The surface of Bacillus subtilis YdjM that this antibody covered combined a tryptophan on a strand, neighbouring loops, and a short helical stretch of leucine, serine and lysine, with further lysines nearby. Every structure here was predicted, and every effect came from comparing computed interfaces rather than from measurement.

Target sequence: MLKKVILAAFILVGSTLGAFSFSSDASAKHVNGNITWYNGVGKKGSSGKKLGHWDCATKIGFDVPRNGTKIRAYAKAKPKKVITVYKNDVGRMPNAVLDVSPKAFKALGYPLSKGKVAGHYSY

Starting heavy and light variable domains: VH: QVQLVQSGAEVKKPGASVKVSCKASGYTFTNSVMHWVRQAPGQGLEWMGYIVAFDGETKYNEKFKGKATMTSDTSASTAYMELSSLRSDDTAVYYCARNSYGDGDFYYWGQGTTVTVSS VL: DIVMTQSPSTLSASVGDRVTITCKASQSIGDDLAWYQQKPGKAPKLLISDASTLQSGVPSRFSGSGSGTEFTLTISSLQPDDFATYFCQQPDSDTRTFGQGTKLEIK

Here is the predicted structure of the unmutated complex.
């Protein structure tokens, strides 16, 4: 048995998690910083799109992916609560790297009164 | 620019109720959380609770459950706090304060409302 | 609830002095600590967020430090405008807790 071929097949069915290192972090953008919320739902974002609950803003002058970019985000204290948001807005955001809807922020596992959480996003 | 303007001072008798208002301007009212903070004469600051202007969700400090009721009127950009069954130890200054944008601390405060409960 | 304990309760100092106020949390709050200044008859004013981040318009003689359970507010050269009561606050949980305050008096 080829040790790596069997390991790859075993990973597809078993205990060596393809989740841990096989998704190459070098092929994706990773950003750490605060995640905040704003009530932008129903308003036009910088893309011209009417923002929905799962649209987000990124920070002007720091990281401005193409409009419509699919972003995965989580709070560092609750890394299993991963959300998917789509970049369709930008902001100055002096205290955050990602700004999401109220609904998306709650999906990270926090009340809106928290205001901000240390987080991570990738795309 | 951002302002929180509270209703005027109140003098009440024990057993009465009072409703303090906090009118917000200079920002979108539904983009923040409004907190209430109490300060008894010569004492420190006590957090009483909050209301989320967006959806009306409230959280109370356990000490004030049953004493305080927080509401808001989004069409008037105004938060309210009602104190029921007033006692002399409810004499205090009551502040509204909002979450700093993108934070959990309080950059913006109302001027305070003095409530005096005297027998 | 996270208990916030300040020391000292009262501090007498002269213009030009360096003063330090401490705040202790009953459990770790990371760097999630705010400092406020309050003058008689006025609402509190936010000075410092996240243990060490000065708010816009706050003089550079104010500084904050610490993390976990122990925090300090320092005024490097006390000015007449600095005589006030100072409060720490944890905004880390869904609740908020203030320290009991430190009254900074002229002497």
């Amino acid at each position: 048995m080829l040790k790596k071929v069997i390991l790859a097949a075993f990973i597809l069915v078993g205990s060596t998690l393809g989740a841990f290192s096989f998704s190459s972090d070098a092929s994706a953008k990773h950003v750490n910083g605060n995640i905040t919320w704003y009530n932008g739902v129903g308003k036009k974002g910088s893309s011209g799109k009417k923002l929905g609950h799962w649209d987000c803003a990124t920070k002007i002058g720091f990281d401005v992916p193409r409009n419509g970019t699919k972003i995965r985000a989580y709070a560092k204290a609750k890394p299993k609560k991963v959300i998917t948001v789509y970049k369709n807005d930008v902001g100055r955001m002096p205290n955050a790297v990602l700004d999401v809807s109220p609904k998306a922020f709650k999906a990270l596992g926090y009340p809106l009164s928290k205001g901000k959480v240390a987080g991570h996003y990738s795309y | 620019q951002v302002q929180l303007v509270q209703s005027g001072a109140e003098v009440k008798k024990p057993g009465a109720s009072v409703k303090v208002s906090c009118k917000a301007s200079g920002y979108t009212f539904t983009n923040s959380v409004m907190h209430w903070v109490r300060q008894a004469p010569g004492q420190g600051l006590e957090w009483m609770g909050y209301i989320v202007a967006f959806d009306g969700e409230t959280k109370y400090n356990e000490k004030f459950k049953g004493k305080a009721t927080m509401t808001s009127d989004t069409s008037a950009s105004t938060a309210y706090m009602e104190l029921s069954s007033l006692r002399s130890d409810d004499t205090a200054v009551y502040y509204c304060a909002r979450n700093s944008y993108g934070d959990g601390d309080f950059y913006y405060w109302g001027q305070g409302t003095t409530v005096t409960v005297s027998s | 609830d996270i208990v916030m304990t300040q020391s000292p309760s009262t501090l007498s100092a002269s213009v030009g002095d360096r003063v330090t106020i401490t705040c202790k949390a009953s459990q770790s709050i990371g760097d999630d600590l705010a400092w406020y200044q309050q003058k008689p008859g006025k609402a509190p004013k936010l000075l410092i967020s996240d243990a060490s981040t000065l708010q816009s318009g706050v003089p550079s003689r104010f500084s904050g430090s610490g993390s976990g359970t122990e925090f300090t507010l320092t005024i490097s050269s006390l000015q007449p405008d600095d005589f006030a009561t100072y409060f720490c606050q944890q905004p880390d949980s869904d609740t908020r807790t203030f320290g009991q305050g430190t009254k900074l008096e002229i002497k």

Numbering runs sequentially along each chain, not by an antibody scheme. Antibody residues are labelled heavy or light, and unlabelled residues belong to the target. Each variant was built from the best design so far, called the reference.

## Variant 1: heavy 30 and 33

Aspartate went in place of heavy Thr30, which grazed Trp37 and Asn39, and isoleucine in place of heavy Val33, which rested against Trp37, Leu112 and Ser113. What the pair produced was far weaker predicted binding. No reliable bound arrangement emerged, so contacts could not explain the drop, and the starting design remained the reference.

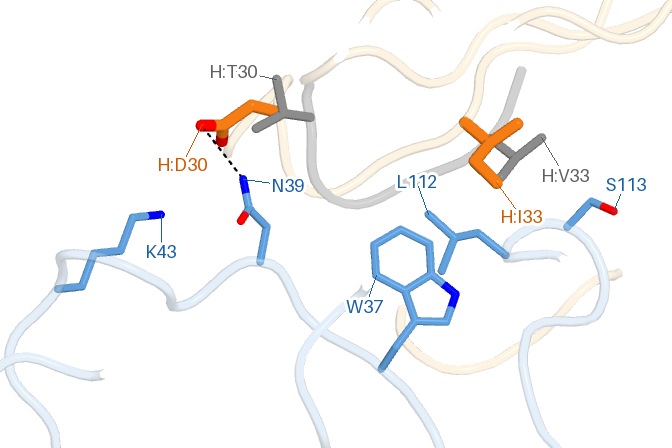
Heavy Asp30 and Ile33 near target Trp37, Asn39, Lys43, Leu112 and Ser113, with old side chains gray, new ones orange and target residues blue. The close-ups each come from a single predicted structure, whose polar contacts are dashed; only those that persist from model to model count as bonds in the text.

## Variant 2: heavy 33 and 103, light 92

Isoleucine in place of heavy Val33 now came with serine in place of heavy Asp103 and tyrosine in place of light Asp92. Those aspartates had formed salt bridges with Lys116 and Lys114, respectively. Following these replacements, the antibody was predicted to bind about as strongly as before, and none was kept. Isoleucine touched the same residues as valine, and tyrosine retained a backbone hydrogen bond to Lys114. Both bridges vanished, perhaps offset by new hydrogen bonds to Thr36 and Asn39.

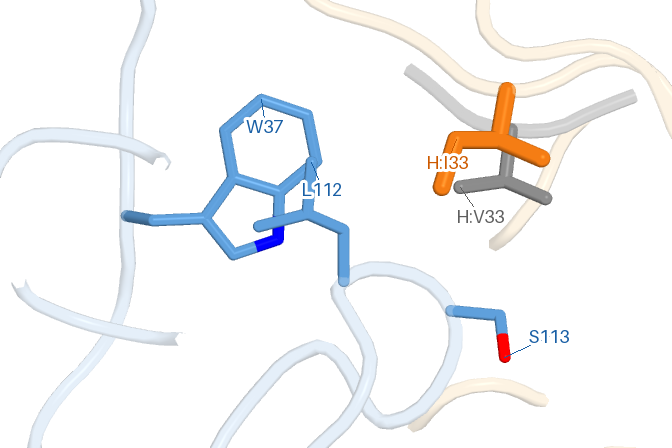
Isoleucine in place of heavy Val33, beside target Trp37, Leu112 and Ser113.

## Variant 3: heavy 101, light 92

This variant had lysine in place of heavy Tyr101, which brushed Asp99, and glutamate in place of light Asp92, a partner of Lys114. Modelled engagement of the target waned, and the reference stood. Both new residues formed salt bridges, but light 92 lost its backbone hydrogen bond to Lys114. Extra charge pairing apparently did not guarantee a better fit.

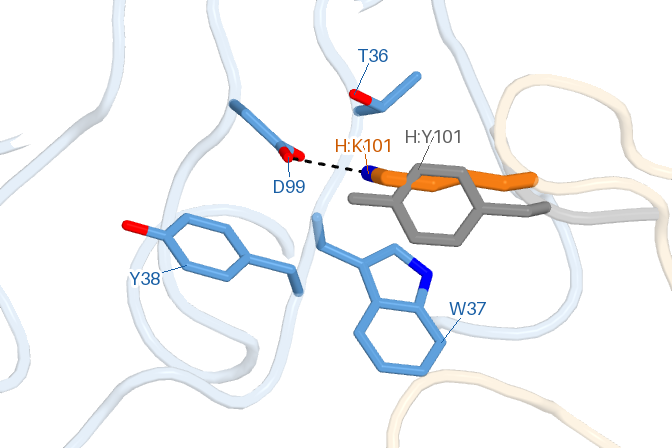
Lysine in place of heavy Tyr101, near target Thr36, Trp37, Tyr38 and Asp99.

## Variant 4: heavy 99, light 30 and 92

Glutamine went in place of heavy Asn99, which hydrogen-bonded to the Ser113 backbone. With it came aspartate in place of light Gly30, which had no lasting contact, and tyrosine in place of light Asp92, which paired with Lys114. When it came to this trio, predicted binding got better, and the variant became the reference.

Glutamine, longer by a methylene group, bonded to the backbones of both Leu112 and Ser113 and lay against Ser113. Light Asp30 stayed clear of the target, while light Tyr92 kept the backbone bond without the salt bridge. Glutamine's reach was a plausible contributor, though no variant isolated it.

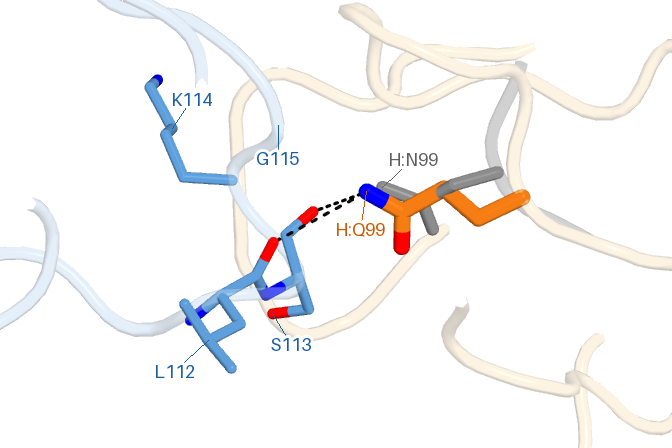
Glutamine in place of heavy Asn99, along target Leu112 to Gly115.

## Variant 5: heavy 30 and 103

Next came aspartate in place of heavy Thr30, whose backbone now bonded to Asn39, and serine in place of heavy Asp103, which bridged to Lys116. The variant showed essentially unchanged predicted binding and was set aside. Both interactions were lost, but hydrogen bonds from heavy Asn31 to Asn39 and heavy Tyr101 to Thr36 may have compensated.

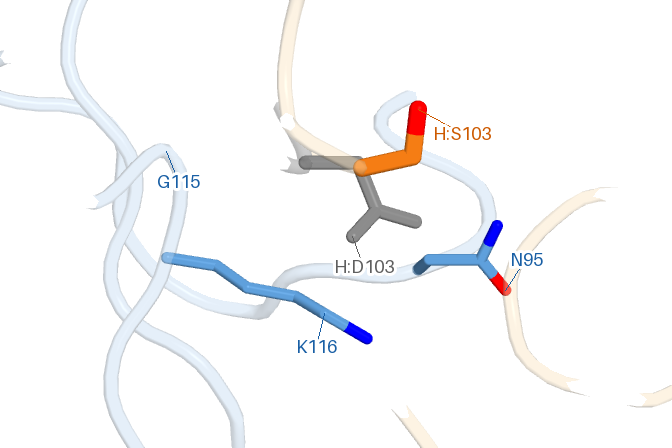
Serine in place of heavy Asp103, near target Asn95, Gly115 and Lys116.

## Variant 6: heavy 101 and 103, light 91

Histidine went in place of heavy Tyr101, by now hydrogen-bonded to Asp99, serine in place of heavy Asp103, the Lys116 partner, and aspartate in place of light Pro91, which lacked a stable contact. If tested, this variant would be expected to finish level with the reference, which stayed. All three newcomers only skimmed the target. A new bridge from light Asp32 to Lys116 possibly covered for the lost one.

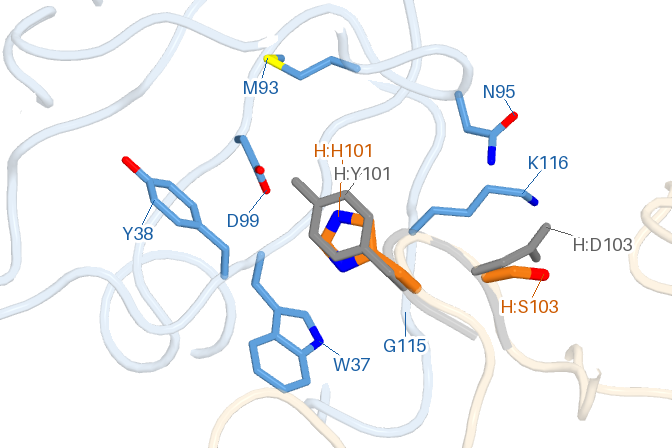
Heavy His101 and Ser103, with target residues including Trp37, Tyr38, Asp99 and Lys116.

## Variant 7: heavy 31 and 50

Threonine went in place of both heavy Asn31, lightly touching Trp37, Asn39 and Lys43, and heavy Tyr50, which leaned on Ser113. What this produced was much weaker computed binding, and the pair was dropped. No dependable complex was predicted. Losing the aromatic ring may have left a gap, but the two effects could not be separated.

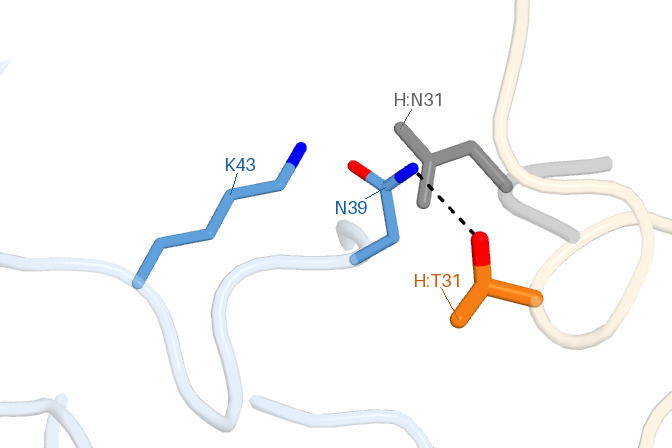
Threonine in place of heavy Asn31, near target Asn39 and Lys43.

## Variant 8: heavy 104, light 92

This variant put tyrosine in place of heavy Gly104, which grazed Ser113 and Lys114, and isoleucine in place of light Tyr92, backbone-bonded to Lys114. Following the changes, modelled binding was about as strong as before, leaving the reference in place. The new tyrosine lay against Lys116 while isoleucine lost the backbone bond, so gains and losses may have cancelled.

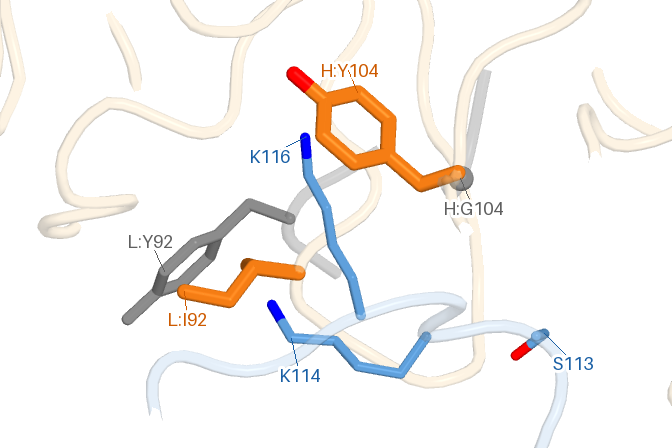
Heavy Tyr104 and light Ile92, beside target Ser113, Lys114 and Lys116.

## Variant 9: heavy 33, light 50

Methionine went in place of heavy Val33, which sat against Trp37, and tryptophan in place of light Asp50, salt-bridged to Lys116. Predicted engagement weakened, and neither was retained. Methionine extended to Leu112 and Ser113, and tryptophan pressed against Lys116. The added packing may not have repaid the loss of a negative charge beside that lysine.

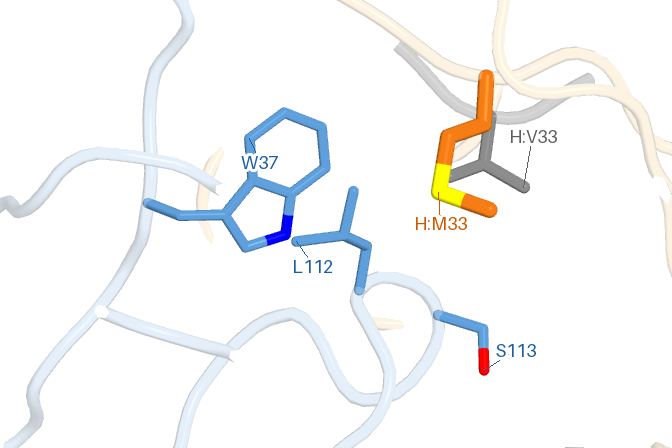
Methionine in place of heavy Val33, beside target Trp37, Leu112 and Ser113.

## Variant 10: heavy 101, light 96

Valine went in place of heavy Tyr101, bonded to Asp99, and glutamine in place of light Arg96, which lay against Ser113 and bonded to its backbone. As for predicted binding, it got worse, and the reference held. Valine made no lasting contact, and glutamine scarcely reached Ser113. Since variant 6 had tolerated losing the Asp99 bond, arginine seemed the costlier loss.

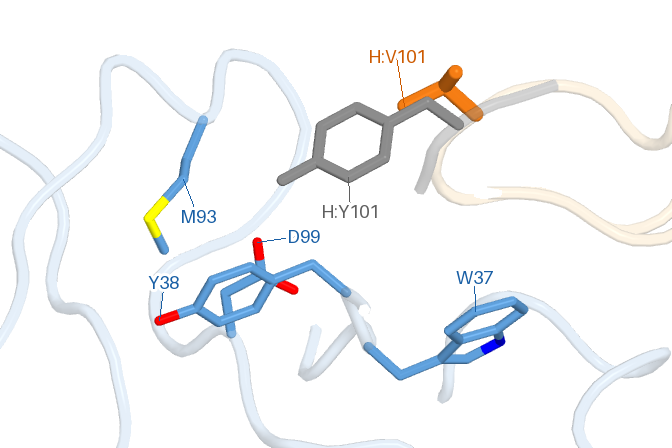
Valine in place of heavy Tyr101, near target Trp37, Tyr38, Met93 and Asp99.

## Variant 11: heavy 31, 57 and 101

The replacements were methionine in place of heavy Asn31, loosely touching the Asn39 region, tyrosine in place of heavy Glu57, bridged to Lys106, and asparagine in place of heavy Tyr101, bonded to Asp99. The variant showed far poorer predicted binding and was discarded. Without a trustworthy complex, removal of the Lys106 bridge remained only one possible cause.

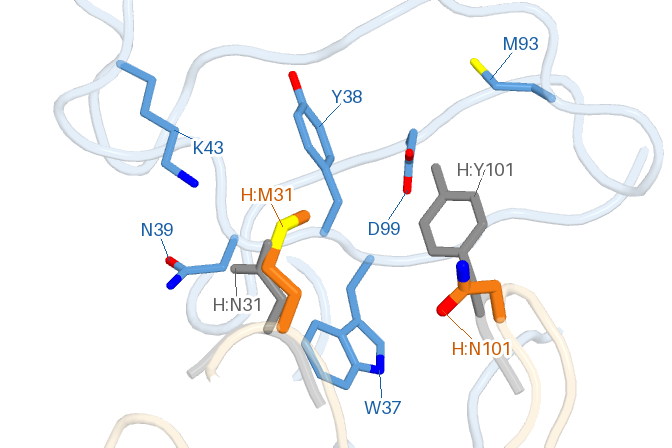
Heavy Met31 and Asn101, with target residues including Trp37, Asn39, Lys43 and Asp99.

## Variant 12: heavy 33 and 104, light 92

Serine went in place of heavy Val33, against Trp37, glutamine in place of heavy Gly104, brushing Ser113 and Lys114, and tryptophan in place of light Tyr92, backbone-bonded to Lys114. In a test, this variant would be expected to fall far behind the reference, so it went no further. Glutamine met Lys116 and tryptophan preserved the backbone bond, but serine lost Trp37. A small polar group probably suited that hydrophobic patch poorly, although the bulkier replacements may also have hurt.

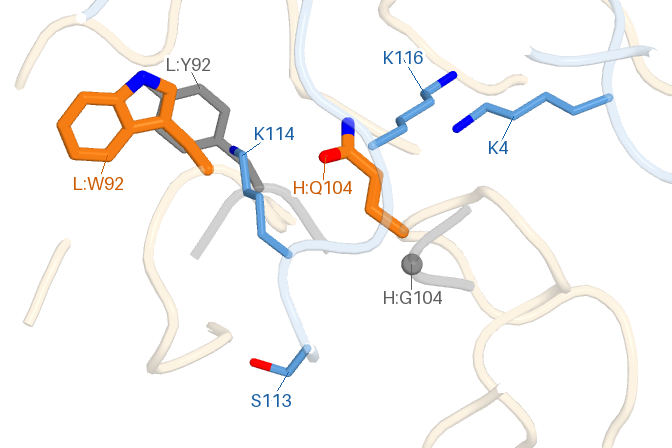
Heavy Gln104 and light Trp92, with target Lys4, Ser113, Lys114 and Lys116.

## Variant 13: heavy 103, light 93

Glycine went in place of heavy Asp103, which lay against Lys116 and bridged to it, and aspartate in place of light Ser93, which had no persistent contact. What these replacements produced was tighter predicted binding, and both entered the reference.

Glycine merely brushed Lys114 and Gly115, and aspartate grazed Ser113, so direct contacts did not explain the gain. Glycine's backbone freedom or longer-range attraction between aspartate and the lysines might have helped.

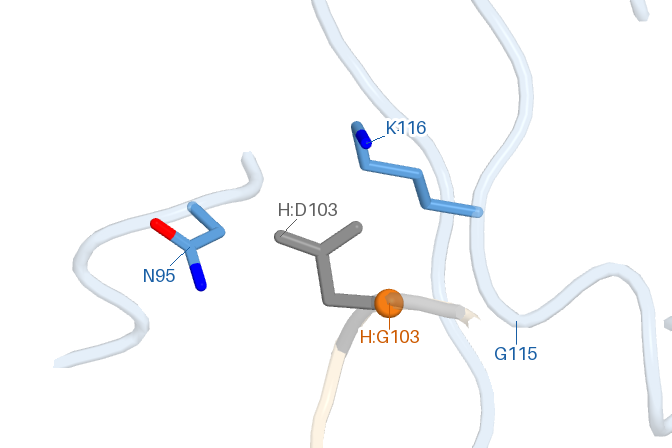
Glycine in place of heavy Asp103, near target Asn95, Gly115 and Lys116.

## Variant 14: heavy 30, 31 and 101

Leucine went in place of heavy Thr30, backbone-bonded to Asn39, glutamine in place of heavy Asn31, which skimmed the same area, and lysine in place of heavy Tyr101, bonded to Asp99. Afterwards, the antibody was predicted to bind much as before, and the reference stayed. Leucine kept the backbone bond, which needs no particular side chain. Glutamine's closer hold on Asn39 perhaps balanced lysine's lack of contact.

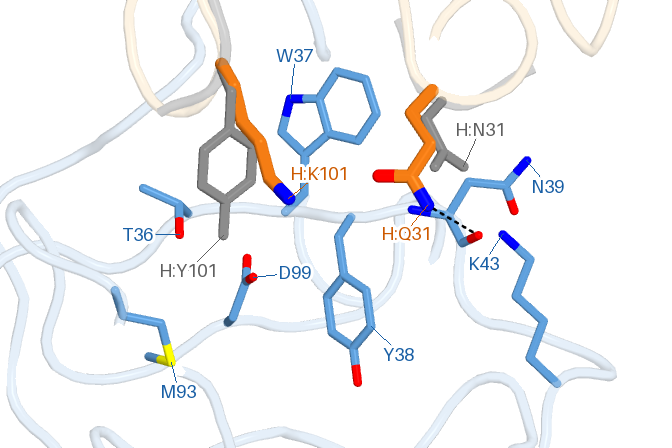
Heavy Gln31 and Lys101, with target residues including Trp37, Asn39, Lys43 and Asp99.

## Variant 15: heavy 30 and 33

The first pair returned: aspartate in place of heavy Thr30, backbone-bonded to Asn39, and isoleucine in place of heavy Val33, against Trp37. Computed engagement intensified slightly, making this the reference.

Aspartate kept the backbone bond and added a salt bridge to Lys43. Isoleucine spanned Trp37, Leu112 and Ser113, although heavy Gln99 lost its bond to Leu112. The same pair had fared very badly in the starting design, suggesting that the intervening replacements had changed how it fitted.

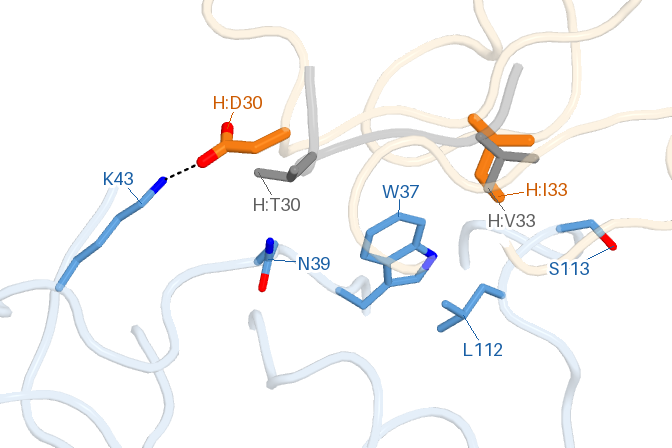
Heavy Asp30 and Ile33, beside target Trp37, Asn39, Lys43, Leu112 and Ser113.

## Variant 16: heavy 31 and 54, light 96

Glutamine went in place of heavy Asn31, now contacting Tyr38 and Asn39, and tryptophan in place of heavy Phe54, nestled against Trp37, Asn39 and Pro102. Threonine went in place of light Arg96, bonded to the Ser113 backbone. When it came to this set, predicted binding got worse, and it was dropped. Glutamine held Asn39 and tryptophan added Leu112, but threonine lost the target. As in variant 10, a shorter residue seemed unable to do arginine's job.

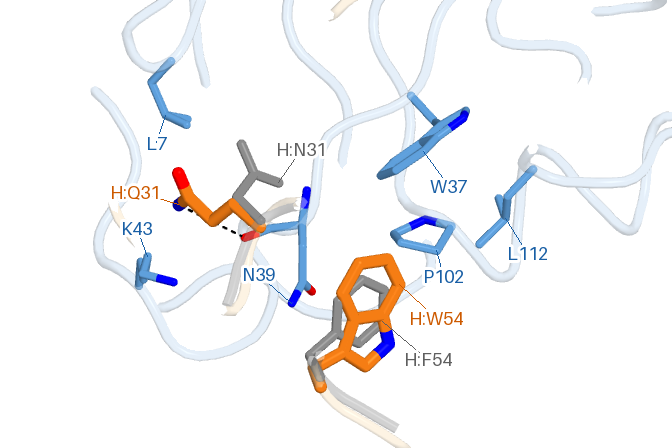
Heavy Trp54 and Gln31 near target Trp37, Asn39, Pro102 and Leu112, with the old binder laid onto the new pose.

## Variant 17: heavy 101 and 107

Histidine went in place of heavy Tyr101, bonded to Asp99, and lysine in place of heavy Tyr107, which had no regular contact. The variant showed roughly unchanged modelled binding and was not adopted. Histidine touched the target only lightly and lysine stayed clear, again suggesting that the Asp99 bond was dispensable.

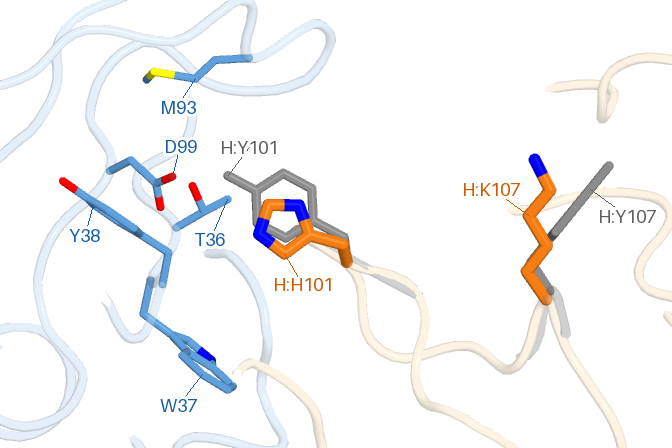
Heavy His101 and Lys107, with target Thr36, Trp37, Tyr38, Met93 and Asp99.

## Variant 18: light 32, 50 and 92

Glutamine went in place of light Asp32 and tryptophan in place of light Asp50, which bridged to Lys114 and Lys116, respectively. Aspartate went in place of light Tyr92, backbone-bonded to Lys114. If tested, this variant would be expected to trail the reference, which was retained. Tryptophan rested on Lys116, while the other two made only glancing contact. A new bridge from light Asp93 to Lys114 apparently could not replace what was lost.

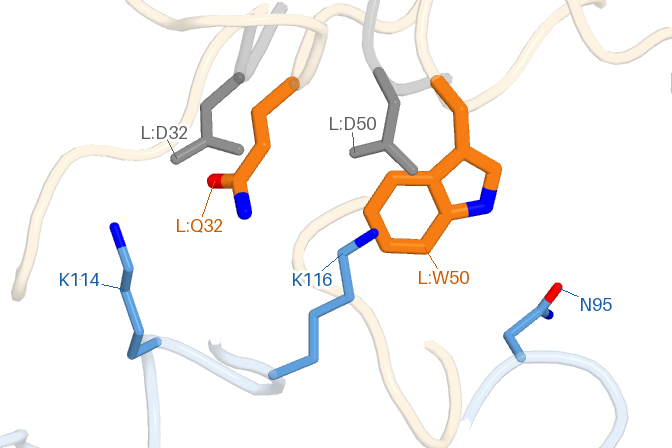
Light Trp50 and Gln32, near target Asn95, Lys114 and Lys116.

## What the predictions favored

Variant 15 was the best overall, with far better predicted binding than the start. It carried heavy Asp30, Ile33, Gln99 and Gly103, and light Asp30, Tyr92 and Asp93.

Final sequences: VH: QVQLVQSGAEVKKPGASVKVSCKASGYTFDNSIMHWVRQAPGQGLEWMGYIVAFDGETKYNEKFKGKATMTSDTSASTAYMELSSLRSDDTAVYYCARQSYGGGDFYYWGQGTTVTVSS VL: DIVMTQSPSTLSASVGDRVTITCKASQSIDDDLAWYQQKPGKAPKLLISDASTLQSGVPSRFSGSGSGTEFTLTISSLQPDDFATYFCQQPYDDTRTFGQGTKLEIK

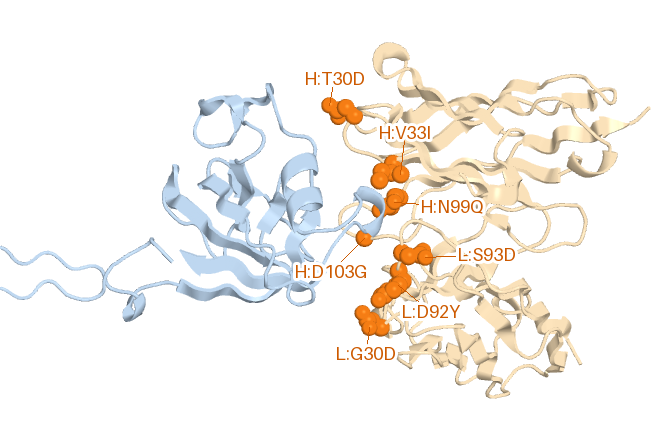
The final complex, with the target pale blue, the binder pale orange and side chains that differ from the start as orange spheres.

The predictions favored hydrophobic cover over Trp37, Pro102 and Leu112, supplied by a branched residue at heavy 33 and phenylalanine at heavy 54. Around Ser113, they favored long hydrogen-bond donors that reached its backbone, heavy Gln99 and light Arg96, supported by heavy Tyr50 and light Asp94. Acids faced the lysines: light Asp32 at Lys114, light Asp50 at Lys116, heavy Glu57 at Lys106 and, in a suitable background, heavy Asp30 at Lys43. Not every polar contact appeared necessary, since heavy 103 and light 92 could give up their salt bridges and heavy 101 accepted histidine.

Because replacements always came in groups, the warnings are inferences. The predictions disfavored variants that shortened light Arg96, traded light Asp50 for aromatic bulk, put serine at heavy 33, or removed heavy Tyr50 or heavy Glu57.